# Reworking an antibody Fv against a bacterial Hpt domain

The target was an Hpt (histidine phosphotransfer) domain protein from Rhodobacterales. The site was a mostly helical surface, with a patch of hydrophobic side chains set among acidic ones.

Target sequence: MIDWPRVAELRDEIGVTEFDEVVPLFLQEVEATIADLPLRLHSAPETEAALHSLRGSALNLGFSAFAAICDDYEKTASAGDTAGIDMTLIAGLYEQSREAFLRDLPNQIAA

Starting Fv: VH: EVQLVQSGAEVKKPGSSVKVSCKASGGTLKSLITSWVRQAPGQGLEWMGGIIPEDGTANYAQKFQGRVTITADESTSTAYMELSSLRSEDTAVYYCARNLGTMPMFFSWGQGTLVTVSS VL: NFMLTQPHSVSESPGKTVTISCTRSSGGITGRHIYWYQQRPGSAPTTVIYRSNGWPSGVPDRFSGSIDSSSNSASLTISGLKTEDEADYYCQSKDQGGDHLVFGGGTKLTVL

Modelled complex:
Amino acid sequence: MIDWPRVAELRDEIGVTEFDEVVPLFLQEVEATIADLPLRLHSAPETEAALHSLRGSALNLGFSAFAAICDDYEKTASAGDTAGIDMTLIAGLYEQSREAFLRDLPNQIAA
Amino acid sequence: EVQLVQSGAEVKKPGSSVKVSCKASGGTLKSLITSWVRQAPGQGLEWMGGIIPEDGTANYAQKFQGRVTITADESTSTAYMELSSLRSEDTAVYYCARNLGTMPMFFSWGQGTLVTVSS
Amino acid sequence: NFMLTQPHSVSESPGKTVTISCTRSSGGITGRHIYWYQQRPGSAPTTVIYRSNGWPSGVPDRFSGSIDSSSNSASLTISGLKTEDEADYYCQSKDQGGDHLVFGGGTKLTVL
């Protein structure tokens, strides 16, 4: 669910001080994008772009399972199909990923 | 603390090129977007483009498409911006800055590099 | 494609409150993220507002941000204005789904 080696690389790249401030803000940004996604389902190009962004953010955060579903739905939207996109699944998998990330973060990458 | 350290000021002739460097001191360049933003004297900020270093994929503002090349070298933790066919209106301070994927807030900025284009 | 429009300058006395607007030309501002930067002369910009809250460290509580969907604008509000707040302020956003970033034209804040 979480690629912890990737999270450690992100922390090293951002910097220890900045990581604790930036990551919570980044999570809020991702959540806002997810909340807005249903409003875009009428437009396959807008949906594809939003899922592309979510996939990129998920990969940066090490949310590997969430990244995979964003990638699958990005491909579906790229083909012009938004009817098959399950918003409950997207939101639920993000929430599971976020809970696992925040719960385990102190133990997995504590220095 | 990770700091973005840019190369020194340059004076260039019209028609030439300039290449500005941006090194992540005390850290790495890998998955974050490294962007370039310029500011002409007395003017506002203007985004030029950015790159994800591990991906190698650069994206450019339409205004600069064809004249700007943004690259990165992970092994030296350094990003580069090269602007070709320089004109006097390219005189500006050039900043590198970093953001995450869908969060285009720049949380880290370089000190700026003055490029002067004069005949 | 969109633009972010800011007033060229604003001024106010120390201790008072000033508001700097940032109006988005197309696309609704709700669901769009607006970021604010402060730039003092001779210095690189620094981030002061993330969406509606100040940057977690280094930014005084008297700095706040807000969104007004009816006017399609964001605002940076500085209360208890101090002379050290005199600077240029830029709003910034990203096009929906694209990788292109847009800055507002900037607002010069003068503290009289």

The structures and binding outcomes here were all computed, and none was measured. Binder residues carry H: or L: for the heavy or light chain, target residues have no prefix, and numbering is sequential along each chain.

In the starting model, CDR-H1 held Glu9 and Glu13, while CDR-H3 covered Ile14, Val22, Leu25 and Phe26. The light chain leaned on Leu25 and hydrogen-bonded to Glu29.

## Trial 1: L:K94R

L:Lys94, in CDR-L3, only grazed Ser53. In the prediction, L:K94R appeared to have no real effect on binding, and the starting design stayed. Arginine found no stable partner, and L:Arg51 lost its bond to the Gln28 backbone. Exchanging one long cation for another probably mattered little at so loose a contact.

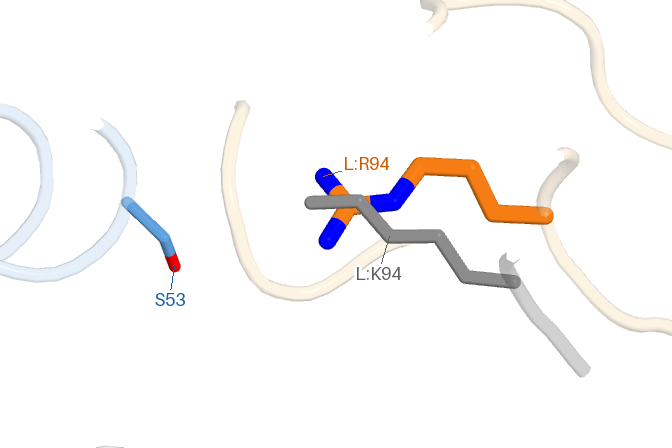
L:K94R beside Ser53, with the old side chain gray, the new one orange and target residues blue. Only one of the repeated predictions is pictured each time, with dashes for its possible hydrogen bonds; only those that persist from model to model count as bonds in the text.

## Trial 2: H:M103F/L:S52I/L:K94R

H:Met103 in CDR-H3 lay against Leu25, Phe26 and Glu29, L:Ser52 in CDR-L2 had no lasting contact, and L:Lys94 grazed Ser53. Predicted affinity was greatly diminished versus the starting design.

Phenylalanine kept methionine's partners, isoleucine stayed free, and arginine hydrogen-bonded to Ser53. Elsewhere, the H:Glu54 salt bridge to Arg6 and the H:Thr102 bond to Ser57 broke. Those losses may have contributed, but no single change could be blamed.

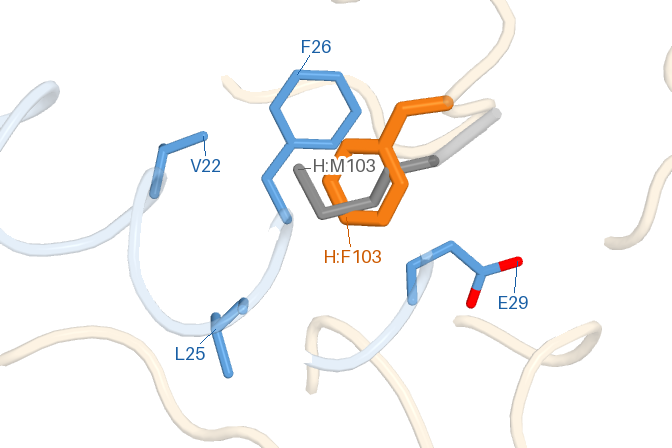
H:M103F among Val22, Leu25, Phe26 and Glu29.

## Trial 3: H:L32K

H:Leu32 in CDR-H1 rested on Glu13 and Ile14, its backbone hydrogen-bonded to Glu13. The H:L32K variant was expected to bind far more weakly than the starting design. It could not be placed reliably on the target. Despite the acids nearby, this position probably needed a nonpolar side chain against Ile14.

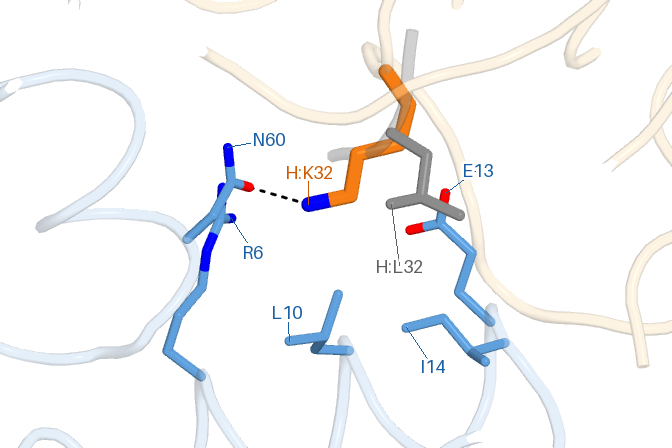
H:L32K with Arg6, Leu10, Glu13, Ile14 and Asn60.

## Trial 4: H:G101R/H:F107V/L:P56A

In CDR-H3, H:Gly101 brushed Asn60 and H:Phe107 covered Ile14 and Val22, while L:Pro56 in CDR-L2 met Leu25. The prediction: a much worse binder.

Arginine still only brushed Asn60, valine reached Val22 but not Ile14, and alanine lost Leu25. Trimming two side chains on the hydrophobic patch was a plausible cause.

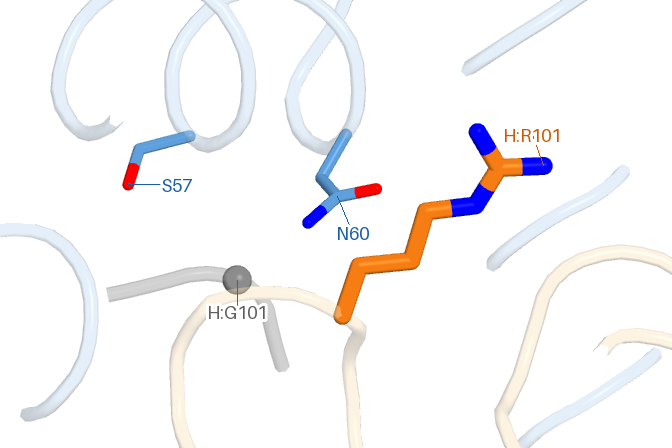
H:G101R near Ser57 and Asn60.

## Trial 5: H:L32N/H:T102N/L:W55A

H:Leu32 sat on Glu13 and Ile14, H:Thr102 touched Ser53 and bonded to Ser57, and L:Trp55 in CDR-L2 covered Val22 and Leu25. Here the changes sharply lowered predicted binding.

H:Asn32 only skimmed Leu10 and Glu13, H:Asn102 bonded to the Ser53 backbone instead of Ser57, and L:Ala55 fell out of contact. Lost nonpolar packing again seemed a likely cost.

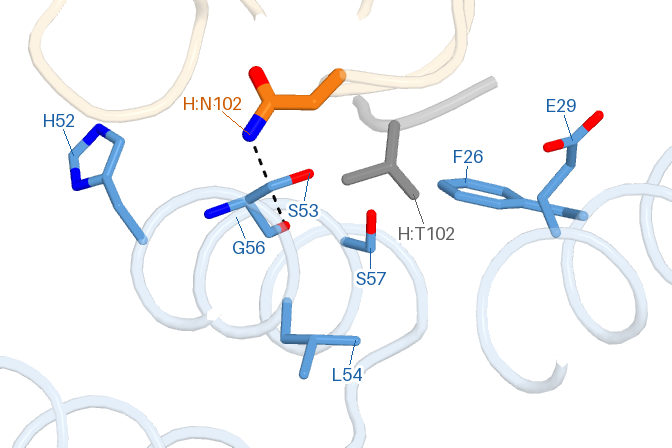
H:T102N with nearby target residues including Ser53, Gly56 and Ser57.

## Trial 6: H:G101S/L:Y50I/L:R51N

H:Gly101 brushed Asn60. Framework residue L:Tyr50 lay on Leu25 and hydrogen-bonded to its backbone and to Glu29, while L:Arg51 bonded to the Gln28 backbone. The changes appeared to leave modelled binding about level and were not kept.

Serine bonded to Asn60, isoleucine retained only the Leu25 packing, and asparagine had no partner. L:Tyr35 let go of Glu29, but L:Arg32 gained a salt bridge to Asp36. Gains and losses may have cancelled.

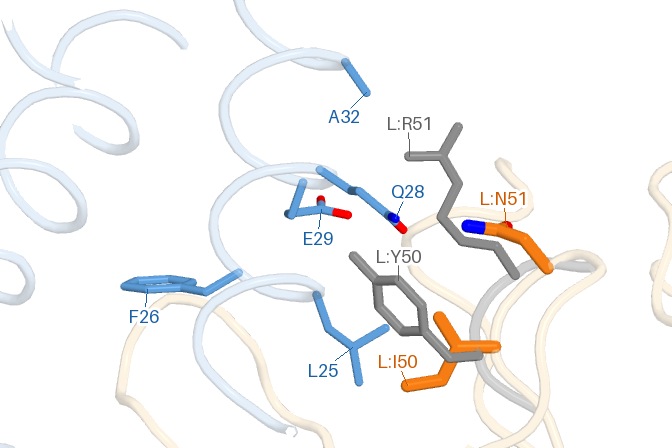
L:Y50I/L:R51N facing Leu25, Phe26, Gln28, Glu29 and Ala32.

## Trial 7: H:G27R/H:G101A/H:F107L

H:Gly27 in CDR-H1 just reached Asp12, H:Gly101 brushed Asn60, and H:Phe107 covered Ile14 and Val22. Computed affinity fell far below that of the starting design, still the best design so far.

No dependable complex emerged, so contacts could not explain the drop. Replacing H:Phe107 was one suspect, as in trial 4, though both trials also changed H:Gly101.

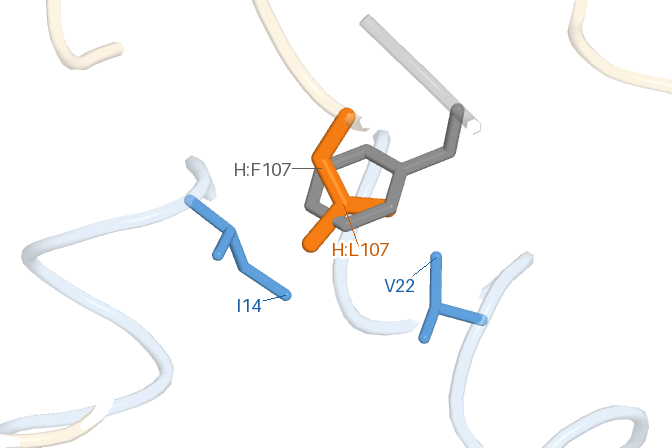
H:F107L beside Ile14 and Val22.

## Trial 8: H:G101P/H:M103F/L:S52I

H:Gly101 lay at the edge of Asn60, H:Met103 sat on Leu25, Phe26 and Glu29, and L:Ser52 was unengaged. This variant was predicted to bind more strongly and became the best design so far.

The proline backbone bonded to Asn60, phenylalanine added Val22 to methionine's partners, and isoleucine settled against Leu25 and Gln28. H:Phe107 also reached Glu18 and L:Trp55 reached Pro24, although the Arg6 salt bridge was lost. Trial 2 had shared two of these changes, so context mattered. Proline may have shaped the loop to seat the aromatic ring, but the trials also differed at L:94.

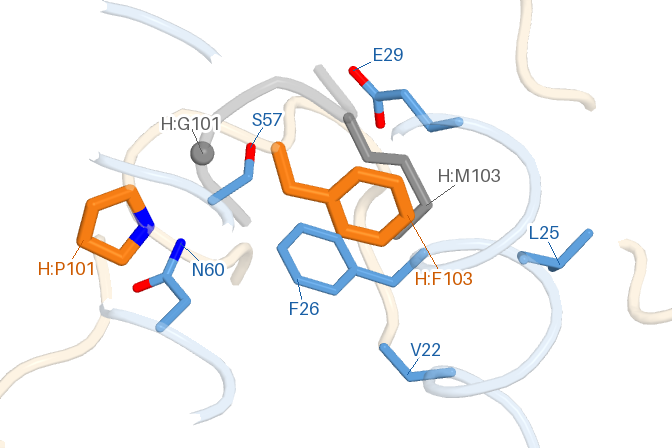
H:G101P/H:M103F with Val22, Leu25, Phe26, Glu29, Ser57 and Asn60.

## Trial 9: H:F103N/H:F107P/L:H33F

H:Phe103 now spanned Val22, Leu25, Phe26 and Glu29, H:Phe107 covered Ile14, Glu18 and Val22, and L:His33 in CDR-L1 met Glu29 and Ala32. The computed result: a far worse binder.

The Fv had no trustworthy placement. Removing both rings probably stripped the hydrophobic core of the interface, and proline may also have distorted CDR-H3.

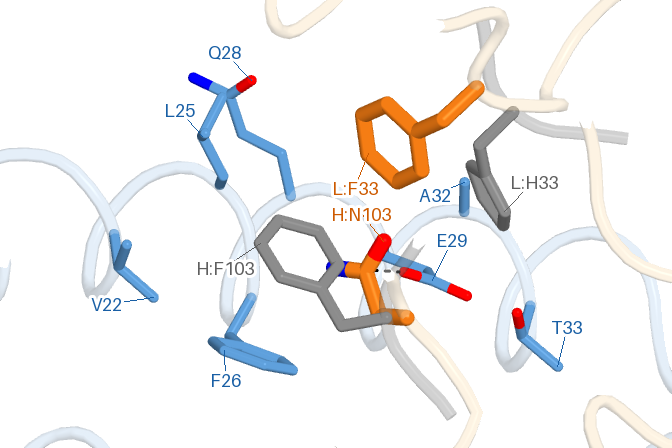
H:F103N/L:H33F with target residues including Leu25, Phe26, Glu29 and Ala32.

## Trial 10: H:T28N/H:K30T/L:Y35Q

In CDR-H1, H:Thr28 grazed Glu13, and H:Lys30 made a salt bridge to Glu9 and a backbone bond to Glu13. L:Tyr35 in CDR-L1 bonded to Glu29. Here the changes lowered expected binding by a wide margin.

H:Thr30 bonded to Glu13 but could not replace the salt bridge, and neither H:Asn28 nor L:Gln35 held the target. Releasing both Glu9 and Glu29 was the likely cost.

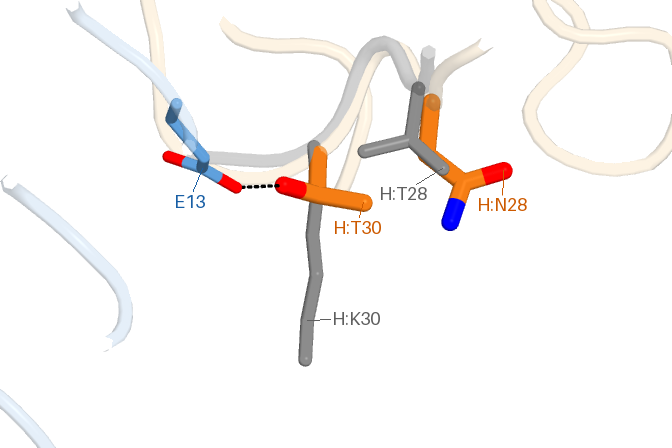
H:T28N/H:K30T near Glu13, with the old binder laid onto the new pose.

## Trial 11: L:R32K/L:Y50K/L:P56E

L:Arg32 in CDR-L1 sat near the like charge of Arg40. By now L:Tyr50 only skimmed Leu25, and L:Pro56 just reached Asp20, Glu21 and Pro24. The changes appeared to make little difference to predicted binding and were set aside.

L:Lys32 still faced Arg40, L:Lys50 still skimmed Leu25, and L:Glu56 found no partner. Presumably the loose positions were tolerant and any repulsion persisted.

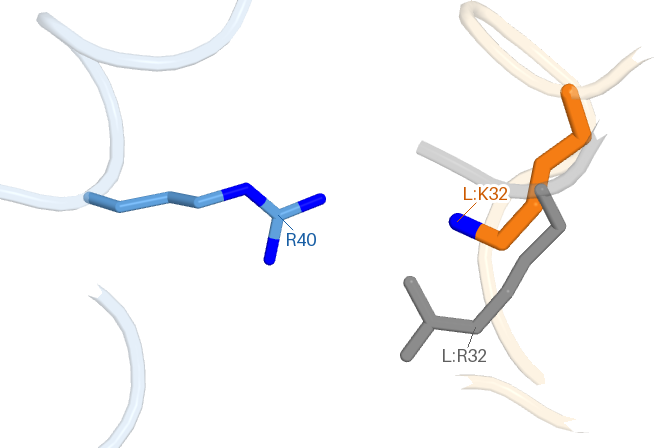
L:R32K opposite Arg40.

## Trial 12: L:R32P/L:H33M/L:Q96L

L:Arg32 faced Arg40, L:His33 lay against Glu29 and Ala32, and L:Gln96 in CDR-L3 had no stable contact. Predicted affinity improved over the best design so far, and all three changes were carried forward.

Proline removed the charge near Arg40 and grazed Glu29. Methionine kept histidine's packing and added a backbone bond to Glu29. Leucine nestled against Arg40, Glu46, Ala49 and Ala50, where alanine methyls and the aliphatic stems of charged residues offered nonpolar surface. L:Thr30 also gained a bond to Asp36. Less repulsion and broader packing could both have helped.

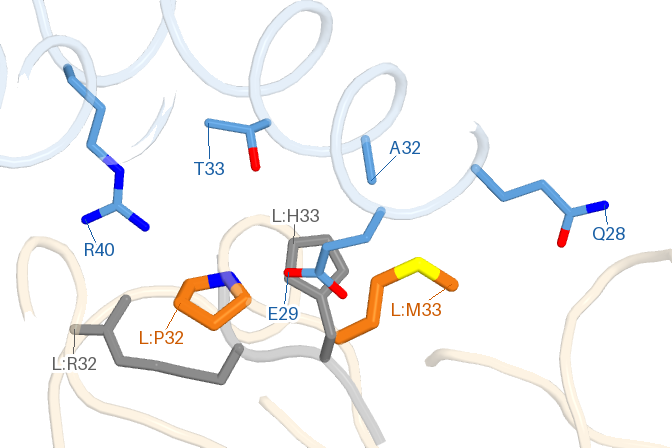
L:R32P/L:H33M with Gln28, Glu29, Ala32, Thr33 and Arg40.

## Trial 13: L:T30R

L:Thr30 in CDR-L1 held that hydrogen bond to Asp36. The L:T30R variant was expected to bind on par with the best design so far and was not adopted. Arginine lay against Asp36 without forming a salt bridge, while the L:Gly31 backbone bonded to Arg40, apparently an even trade.

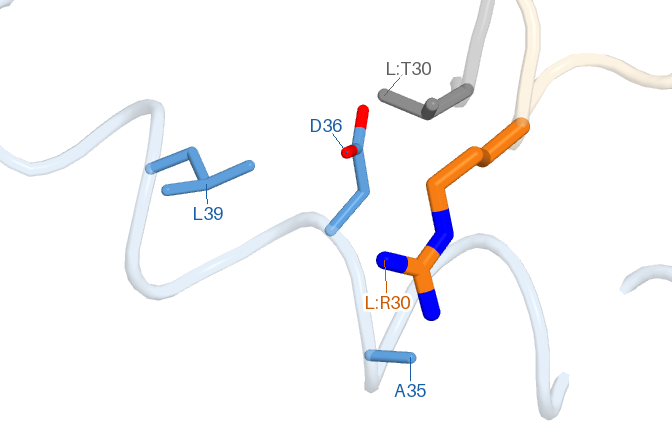
L:T30R beside Ala35, Asp36 and Leu39.

## Trial 14: H:F103N

H:Phe103 rested on Leu25, Phe26 and Glu29. H:F103N alone: a worse binder, by prediction.

Asparagine kept Phe26 and hydrogen-bonded to Glu29 but lost Leu25. H:Leu100 also left Ile14, and L:Met33 lost its backbone bond to Glu29. A new polar bond seemingly could not repay the loss of a large nonpolar surface.

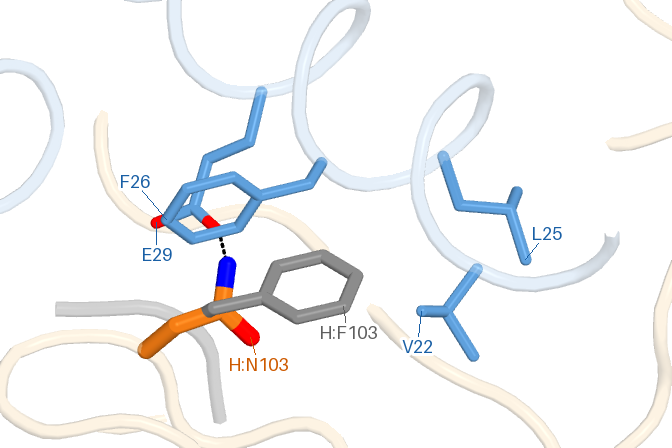
H:F103N among Val22, Leu25, Phe26 and Glu29.

## Trial 15: H:T102G

H:Thr102 in CDR-H3 touched Ser53 and Gly56 and hydrogen-bonded to Ser57. Here H:T102G raised predicted binding, and it was kept.

Glycine itself only skimmed Glu29, Ser53 and Ser57. However, H:Pro101 now pressed on Gly56 and moved its backbone bond from Asn60 to Ser57, while H:Ser31 traded a side-chain bond to Glu13 for a backbone bond to Asn60. Removing a branched side chain probably let the loop sit closer to the helix.

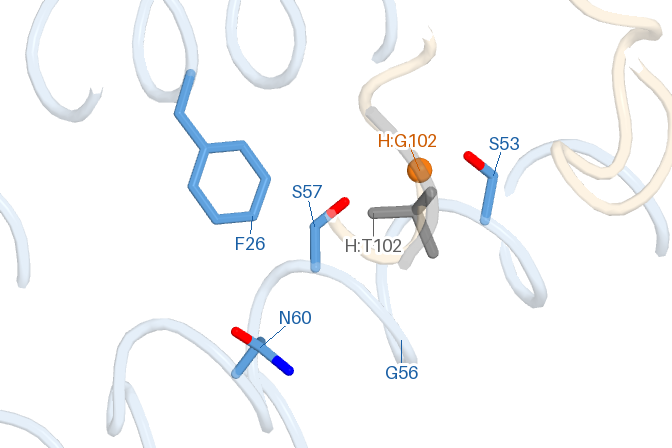
H:T102G with Phe26, Ser53, Gly56, Ser57 and Asn60.

## Trial 16: H:T28N/H:F103W/L:Y35K

H:Thr28 grazed Glu13, H:Phe103 covered Leu25, Phe26 and Glu29, and L:Tyr35 bonded to Glu29. The changes appeared to impair modelled binding severely.

Locally, little explained this: asparagine still grazed Glu13, tryptophan added Val22, and lysine formed a salt bridge with Glu29. But H:Pro101 lost Gly56 and Ser57, and H:Ser31 lost Asn60. The larger ring may have displaced the loop, or burying lysine may have been costly.

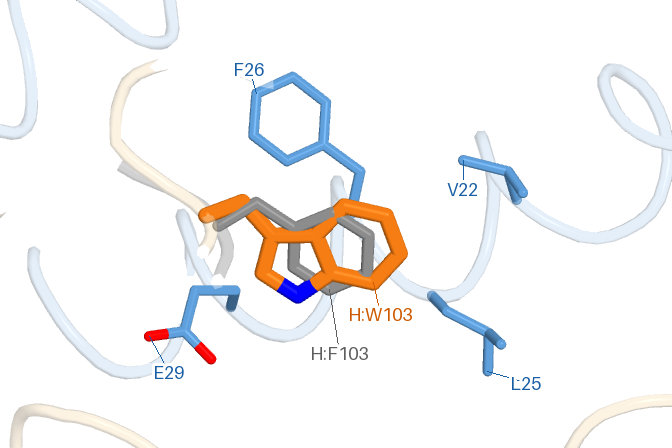
H:F103W among Val22, Leu25, Phe26 and Glu29.

## Trial 17: H:L100P

H:Leu100 in CDR-H3 lay against Phe26. With H:L100P, computed affinity was diminished versus the best design so far.

Proline kept Phe26, but neighbouring H:Pro101 lost Gly56 and Ser57, and H:Ser31 swapped a bond to Arg6 for one to Glu13. New links from H:Glu54 to Arg6 and H:Gly102 to Ser57 apparently did not compensate. Consecutive prolines may have restricted the loop too much.

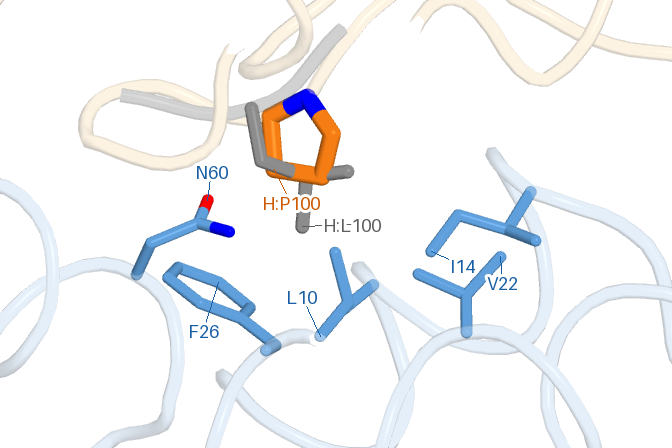
H:L100P with Leu10, Ile14, Val22, Phe26 and Asn60.

## The final design and what the target wanted

The overall best came from trial 15 and carried H:G101P/H:T102G/H:M103F/L:R32P/L:H33M/L:S52I/L:Q96L. It was predicted to bind far better than the start, with a confidently modelled interface.

Final Fv: VH: EVQLVQSGAEVKKPGSSVKVSCKASGGTLKSLITSWVRQAPGQGLEWMGGIIPEDGTANYAQKFQGRVTITADESTSTAYMELSSLRSEDTAVYYCARNLPGFPMFFSWGQGTLVTVSS VL: NFMLTQPHSVSESPGKTVTISCTRSSGGITGPMIYWYQQRPGSAPTTVIYRINGWPSGVPDRFSGSIDSSSNSASLTISGLKTEDEADYYCQSKDLGGDHLVFGGGTKLTVL

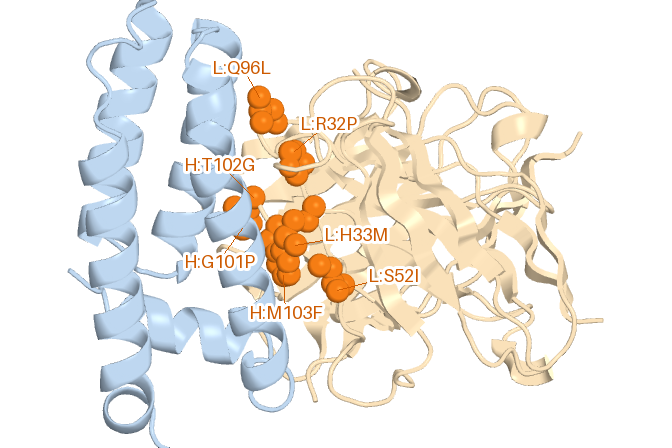
The final complex, with the target pale blue, the binder pale orange and side chains that differ from the start as orange spheres.

The predictions favored hydrophobic cover for Ile14, Val22, Leu25 and Phe26, supplied by H:Leu32, H:Leu100, H:Phe103, H:Phe107 and L:Trp55. Around that core they favored polar partners for the acids: H:Lys30 for Glu9, the CDR-H1 backbone for Glu13, and L:Tyr35 and L:Lys94 for Glu29. A compact Pro-Gly pair at H:101 and H:102 suited the helix at Gly56 and Ser57. On the light chain, uncharged L:Pro32, L:Met33 and L:Leu96 were favored as a set, with the leucine reaching Ala49 and Ala50.

Single changes argued against lysine at H:32, asparagine at H:103 and proline at H:100. Combined changes warned, less specifically, against shrinking H:Phe107 or L:Trp55, replacing L:Tyr35, or enlarging H:103 to tryptophan. Above all, the predictions favored preserving close nonpolar packing and the fit of CDR-H3 over adding a hydrogen bond or salt bridge at their expense.